Mutating a nanobody against a Leptospira helix-turn-helix protein

The target is a DNA-binding helix-turn-helix protein from Leptospira.

Target sequence: MDKDKRTRLKIILEYLKEEKGLNQGQVATMIGLTSGAVTKMLKNERAITNKTMLLFEHIHDISFEWFMSGFGEMILKKKGAIRSTDSNRELFQKILKRKGMIKLLESLLNLTDSQLSAVKNIVDNFKN

Starting nanobody, numbered sequentially along the chain: EVQLVESGGGLVQAGGSLRLSCVASGINVEKNLMAWYRQPPGNERDWVATIFGRTLVYADSVKGRFTVSRDNAKNTLYLQMNSLEPEDTATYYCWDQKHSIWGQGTLVTVSS

Computed backbone of the complex, before any changes:
Amino acid sequence: MDKDKRTRLKIILEYLKEEKGLNQGQVATMIGLTSGAVTKMLKNERAITNKTMLLFEHIHDISFEWFMSGFGEMILKKKGAIRSTDSNRELFQKILKRKGMIKLLESLLNLTDSQLSAVKNIVDNFKN
Amino acid sequence: EVQLVESGGGLVQAGGSLRLSCVASGINVEKNLMAWYRQPPGNERDWVATIFGRTLVYADSVKGRFTVSRDNAKNTLYLQMNSLEPEDTATYYCWDQKHSIWGQGTLVTVSS
Repeated sequence: MDKDKRTRLKIILEYLKEEKGLNQGQVATMIGLTSGAVTKMLKNERAITNKTMLLFEHIHDISFEWFMSGFGEMILKKKGAIRSTDSNRELFQKILKRKGMIKLLESLLNLTDSQLSAVKNIVDNFKN
Repeated sequence: EVQLVESGGGLVQAGGSLRLSCVASGINVEKNLMAWYRQPPGNERDWVATIFGRTLVYADSVKGRFTVSRDNAKNTLYLQMNSLEPEDTATYYCWDQKHSIWGQGTLVTVSS
């Protein structure tokens, strides 16, 4: 196992403890592991899999790319993502409630950027 | 533009103490993930400690003996080294993770 990845896992665990108040057992449980499994990863007795680090990204907002390369931001930006996620959730529920909307969106995904722009102009004109 | 300048190295007897400084320009030490590394003679660079916000992490070999701190007003990172051992002899480097920039290093020699 890469020595640098083991060091970055140490940094992740200390960060989550200091900034989120999560001990190692809580961190592990939230991603479907035991504290012992995490300890074995730190001791180079168990591999740190891509799946494990994607769960760290999804659950704890630790950048998978930072973990793999050491470059870039360690923590995924939450303010913009949280606001975008909330706005997208509201929009998505409106989409699900509207009959025929899903089928329309599937058709729109097949368009080129210029075709999509033309459709948007048409839609904008209907709103008046 | 981004520059890290280490200082404070020197010759010290085993059991002694030394404080290293890393003056940064072009970056903000408060907001960046910063680290200390060391390169013993004839060996690869080894990680020593990391500071990121309130998070402090140390290599097992230095835990309890070394302390990282920073002075945000001076944009400076410090490494306080206590209970020095001959095995701590190395060139010490400050590192900014975001830009992947190293300082030029400061030599610490611990005599027996």

All structures and binding effects described here are computed predictions, not laboratory measurements.

The first trial mutates Gln97 to Ser and Lys98 to Tyr in the binder's CDR3. Gln97 lies against target Trp66 and hydrogen-bonds to the backbone of Gly70 and Gly72, while Lys98 forms a salt bridge with Glu73. The pair is predicted to improve binding and becomes the baseline for further mutation. Ser97 keeps those bonds and adds bonds to Trp66 and, backbone to backbone, Gly72; Tyr98 rests on Gly72 and Glu73. A shorter side chain may let the two loops approach more closely.

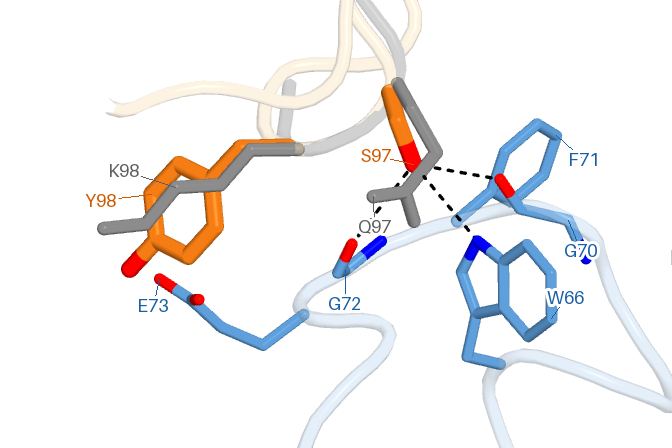
Gln97 to Ser and Lys98 to Tyr by target Trp66 and Gly70 to Glu73, with old side chains gray, new ones orange and target residues blue. Dashes in these pictures mark polar contacts in a single prediction; only those that persist from model to model count as bonds in the text.

Next, CDR3 Ser100, which touches target Phe71, is mutated to Asn. The predicted effect is positive, and Asn100 joins the baseline. It meets the same ring, perhaps covering it better with its amide, although no new partner explains the gain.

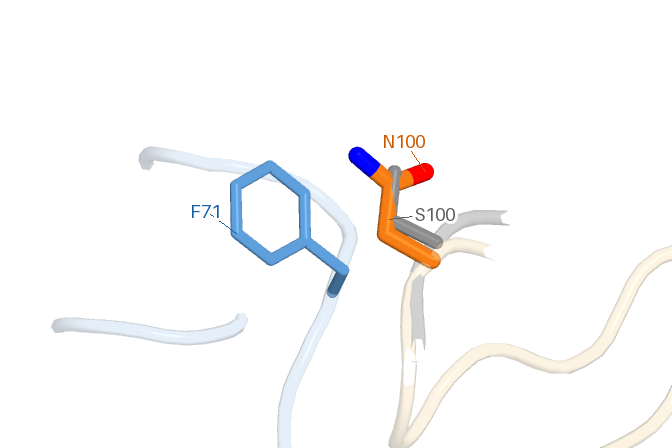
Ser100 to Asn beside target Phe71.

The third trial combines Ser97 to Leu with Asn100 to Ala, at the binder's contacts with Trp66, Gly72 and Phe71. The variant is a far poorer predicted binder, with no reliable placement on the target. Leucine lacks serine's hydroxyl and alanine offers Phe71 little surface, so either could be responsible.

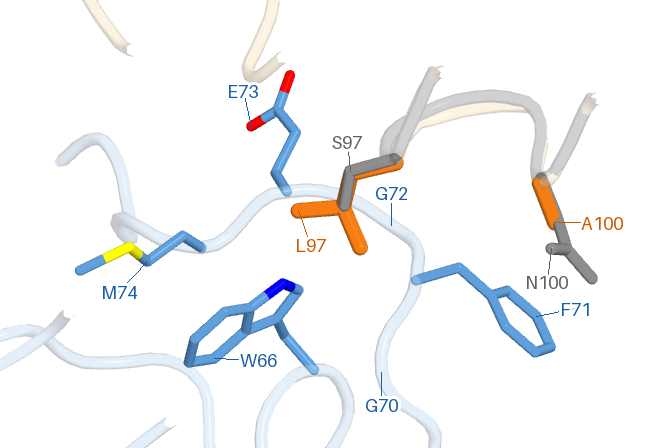
Ser97 to Leu and Asn100 to Ala, overlaid near target Trp66, Phe71 and Gly72.

Tyr58 to Asp in CDR2 is tried with Trp95 to Val in CDR3. The Tyr58 backbone hydrogen-bonds to target Lys10, and Trp95 lies against Gly70 and Phe71. Together the mutations are predicted to impair binding severely, leaving the docking uncertain. Valine probably cannot replace the broad indole surface, though the aspartate may also contribute.

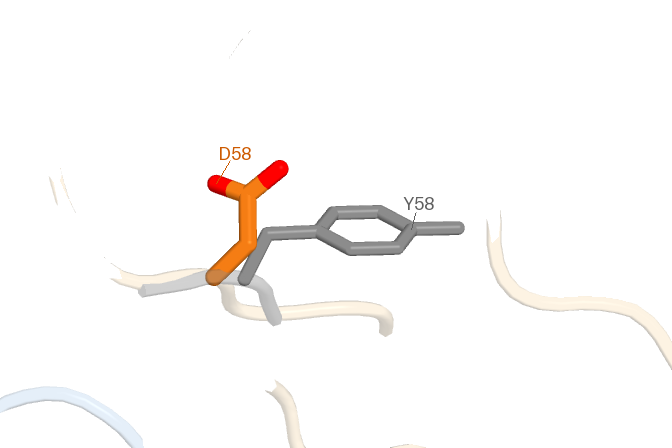
Tyr58 to Asp, with no target residue near enough to draw.

The fifth trial mutates CDR2 Thr50, in contact with target Ile11, to Arg, and Tyr98, over target Gly72 and Glu73, to Asn. The predicted effect is strongly negative, and no dependable complex emerges. A long, charged arginine may fit badly against hydrophobic Ile11, but the loss of the tyrosine ring could matter too.

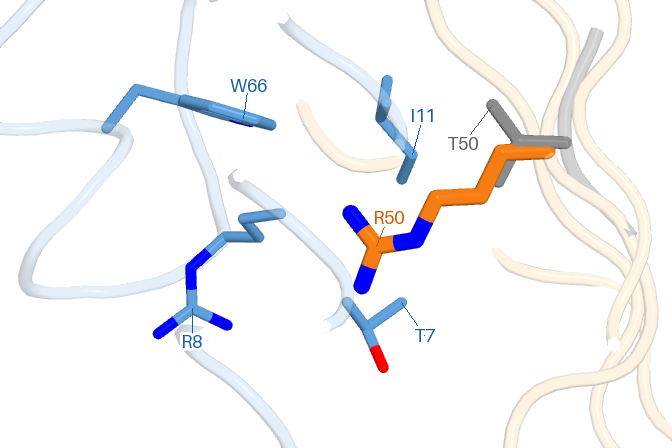
Thr50 to Arg, overlaid near target Thr7, Arg8, Ile11 and Trp66.

CDR2 Leu56, which only grazes target Glu14, is then mutated to Arg. Predicted binding is essentially unchanged, and the baseline keeps leucine. Arginine stays equally peripheral and forms no salt bridge.

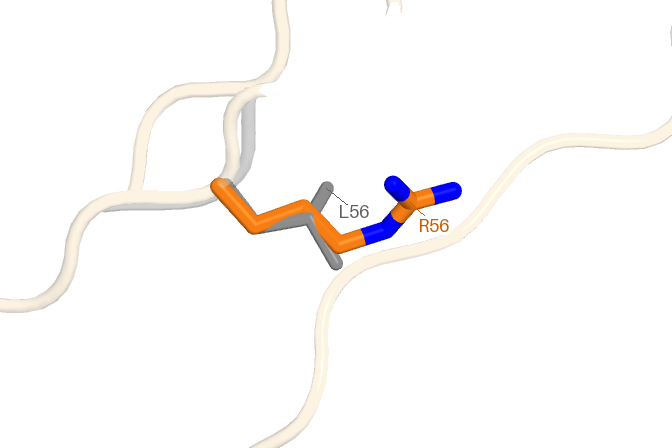
Leu56 to Arg, with no target residue near enough to draw.

The seventh trial pairs Ser97 to Met with Asn100 to Leu, again where the binder meets Trp66, Gly72 and Phe71. This is a much poorer predicted binder, whose position is unresolved. Despite the aromatic neighbors, added hydrophobic bulk seems unsuitable at one or both sites.

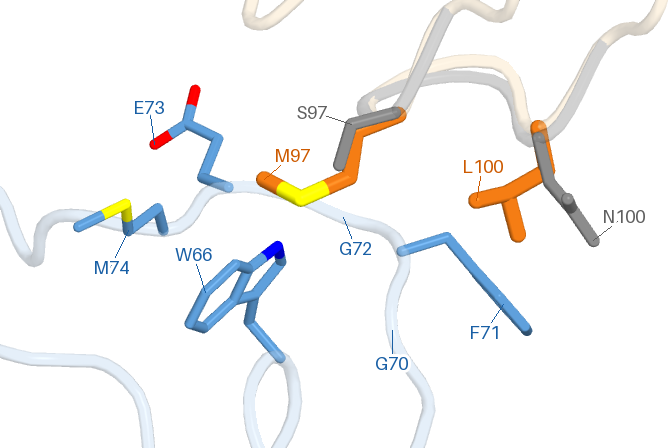
Ser97 to Met and Asn100 to Leu, overlaid near target Trp66, Phe71 and Gly72.

In CDR2, Phe52 to Leu is combined with Gly53 to Tyr. Phe52 contacts target Tyr15, Met74 and Ile75, whereas Gly53 has no consistent partner. The variant is a better predicted binder, and both mutations enter the baseline. Leu52 retains only Tyr15, but Tyr53 lies against Tyr15 and Glu19. Binder Thr55 gains hydrogen bonds to Glu19, while framework Trp47 loses contact with Lys10. Closer engagement of this end of the target helix plausibly outweighs the losses, though neither mutation is tested alone.

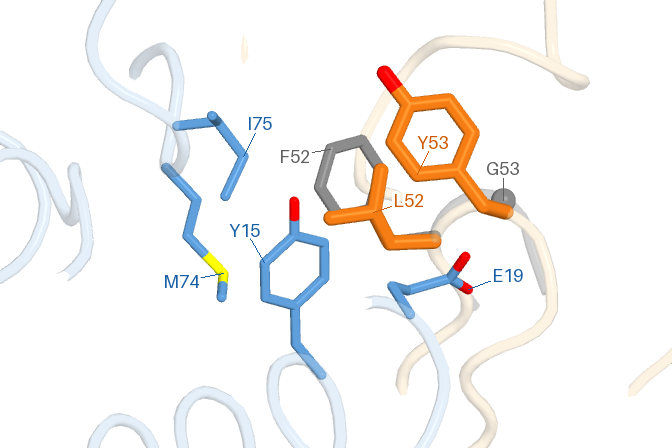
Phe52 to Leu and Gly53 to Tyr among target Tyr15, Glu19, Met74 and Ile75.

The ninth trial mutates Ser97 to Ala and Tyr98 to Asn, residues that respectively bond to target Trp66 and Gly72 and rest on Glu73. The predicted effect is strongly negative. Ala97 keeps only the backbone-to-backbone bond with Gly72, and Asn98 merely brushes Gly72 and Glu73. The backbone pairing seems insufficient without side-chain support.

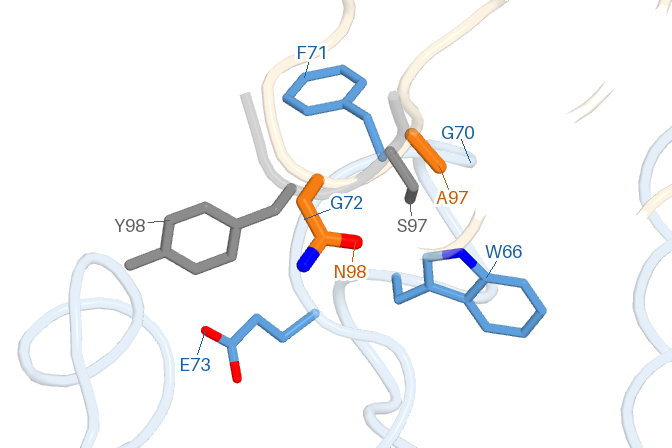
Ser97 to Ala and Tyr98 to Asn by target Trp66 and Gly70 to Glu73.

Tyr53 to Glu comes next, with Ala59 to Tyr, both in CDR2. Tyr53 lies on target Tyr15 and Glu19; Ala59 scarcely reaches Lys10. The pair is predicted to impair binding greatly, and the docking becomes unreliable. Glu53 could be repelled by Glu19, or the bulky Tyr59 could crowd its surroundings.

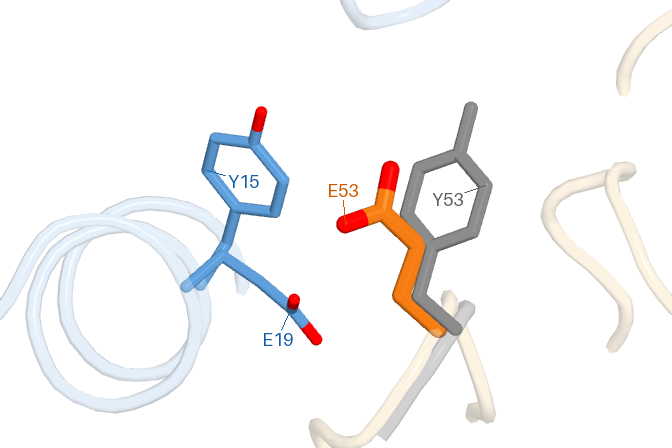
Tyr53 to Glu, overlaid near target Tyr15 and Glu19.

The eleventh trial mutates Ser97 to Asn and Tyr98 to His, at the contacts with target Trp66, Gly72 and Glu73. The variant is a poorer predicted binder. Asn97 bonds to Trp66 and the Gly70 and Gly72 backbone and touches Phe71, and His98 stays on Glu73. However, binder Trp47 loses contact with Ile11 and Trp95 with Gly70, suggesting that the local fit shifts the binder elsewhere.

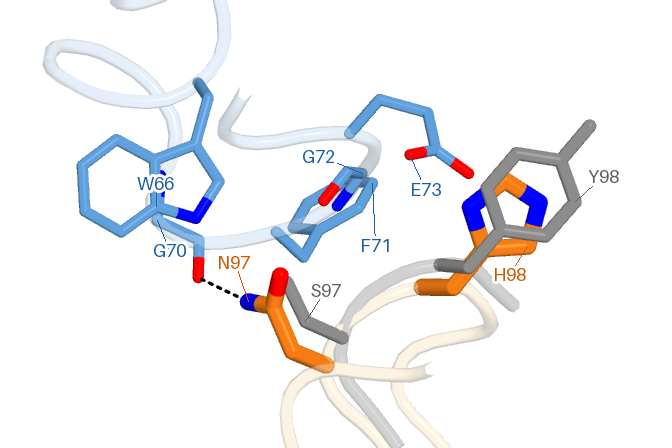
Ser97 to Asn and Tyr98 to His by target Trp66 and Gly70 to Glu73.

Ser97 to Asp is then paired with Asn100 to Ser, at the residues facing target Trp66, Gly72 and Phe71. The predicted effect is strongly negative, with no trustworthy pose. Since Ser100 was tolerated earlier, suspicion falls on Asp97, whose carboxylate cannot donate a hydrogen bond to a backbone carbonyl.

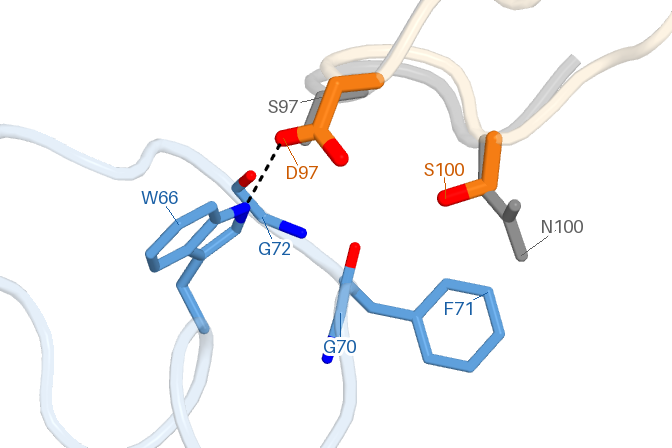
Ser97 to Asp and Asn100 to Ser near target Trp66, Gly70, Phe71 and Gly72.

The thirteenth trial mutates CDR2 Arg54 to Lys. The arginine forms salt bridges with target Glu18 and Glu19, along with backbone-mediated hydrogen bonds to both. The predicted effect is neutral, so arginine stays. Lys54 keeps the hydrogen bonds and lies against Glu19 without the salt bridges, which therefore seem dispensable, at least while the positive charge remains.

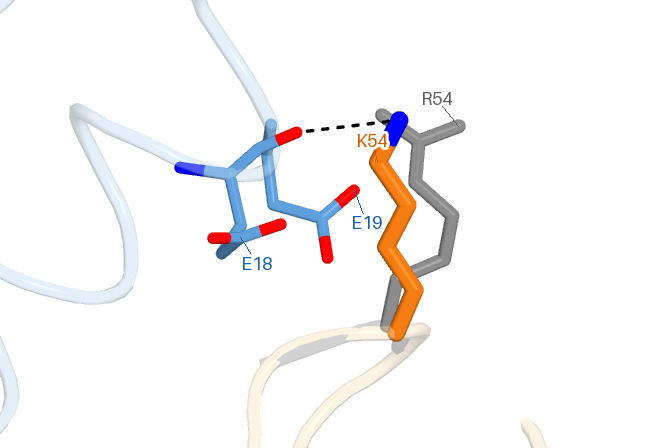
Arg54 to Lys beside target Glu18 and Glu19.

Leu56 to Arg returns, now with Tyr98 to Lys. Leu56 grazes target Glu14, and Tyr98 rests on Glu73. The pair is predicted to improve binding and is carried forward. Arg56 remains peripheral, while Lys98 lies along Glu73 and restores the original salt bridge. Because Arg56 alone was neutral on an earlier baseline, lysine is the likelier cause, which also points to Ser97 as the benefit in the first trial.

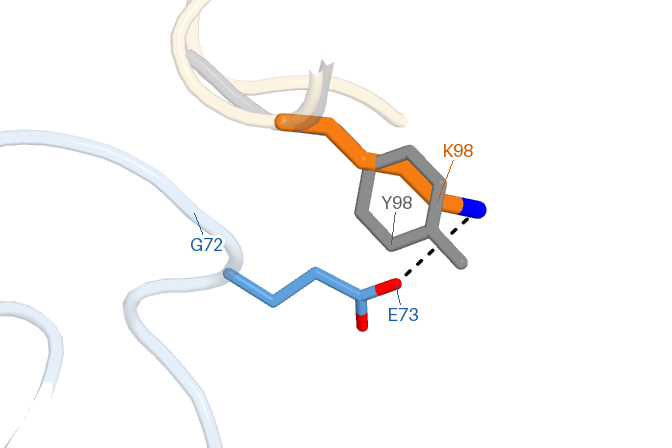
Tyr98 to Lys beside target Gly72 and Glu73.

The fifteenth trial mutates Arg54 to Glu and Asn100 to Asp. Arg54 engages target Glu18 and Glu19, and Asn100 touches Phe71. The result is a far poorer predicted binder that finds no convincing position. Repulsion between Glu54 and the target glutamates is plausible, though a charge against Phe71 may also be costly.

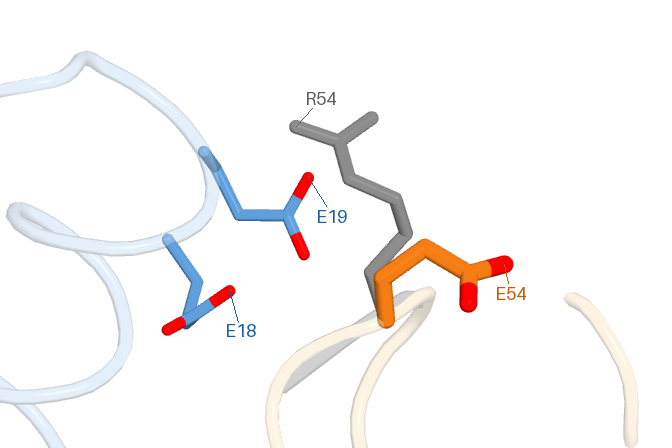
Arg54 to Glu, overlaid near target Glu18 and Glu19.

Binder Asn100, still against target Phe71, is then mutated alone to Val. This is predicted to impair binding, and asparagine is retained. Val100 keeps the Phe71 contact and binder Trp47 regains Lys10, but Ser97 loses its hydrogen bond to Trp66. The branched side chain may distort CDR3 enough to disturb that bond.

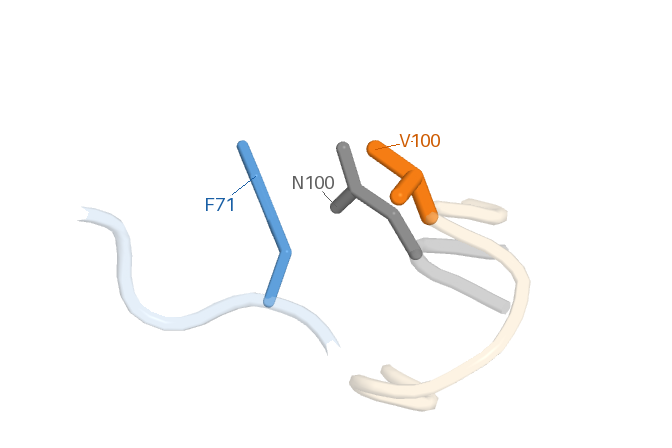
Asn100 to Val beside target Phe71.

The best design comes from the fourteenth trial and is a far better predicted binder than the start, with a confidently modelled interface. Its changes are Leu52, Tyr53, Arg56, Ser97 and Asn100.

Final sequence: EVQLVESGGGLVQAGGSLRLSCVASGINVEKNLMAWYRQPPGNERDWVATILYRTRVYADSVKGRFTVSRDNAKNTLYLQMNSLEPEDTATYYCWDSKHNIWGQGTLVTVSS

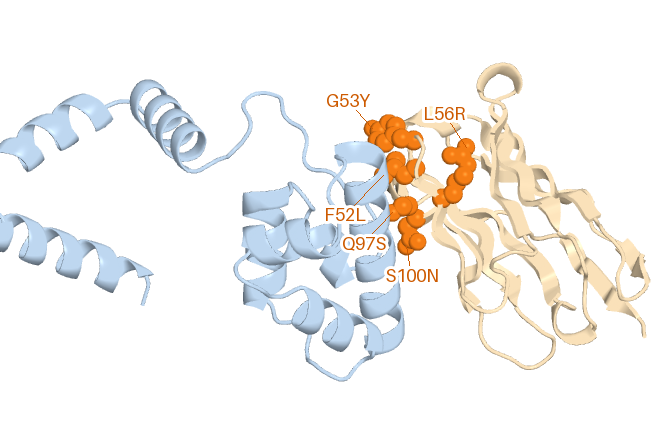
The final complex, with the target pale blue, the binder pale orange and side chains that differ from the start as orange spheres.

The predictions favor a binder that holds both the target helix running through Glu19 and the loop following Trp66. At the loop, they favor a small, neutral hydrogen-bonding serine at binder position 97, lysine at 98 opposite Glu73, and asparagine over serine or valine at 100 against Phe71. Binder Trp95 covers Gly70 and Phe71, and Leu33 meets Trp66 and Met74.

Along the helix, the preferred design sets binder Trp47, Thr50 and Val57 against Ile11, and Leu52 with Tyr53 against Tyr15. Binder Thr55 hydrogen-bonds to Glu19, where arginine or lysine serves at 54, while position 56 accepts leucine or arginine. Framework Asp46 and Asp60 pair with target Lys3 and Lys10, though neither was varied.

The predictions argue against acidic residues facing Glu18 and Glu19, arginine against Ile11, shrinking binder Trp95, and bulky, charged or nonpolar replacements for Ser97. These cautions come from paired mutations, so each position's share remains uncertain.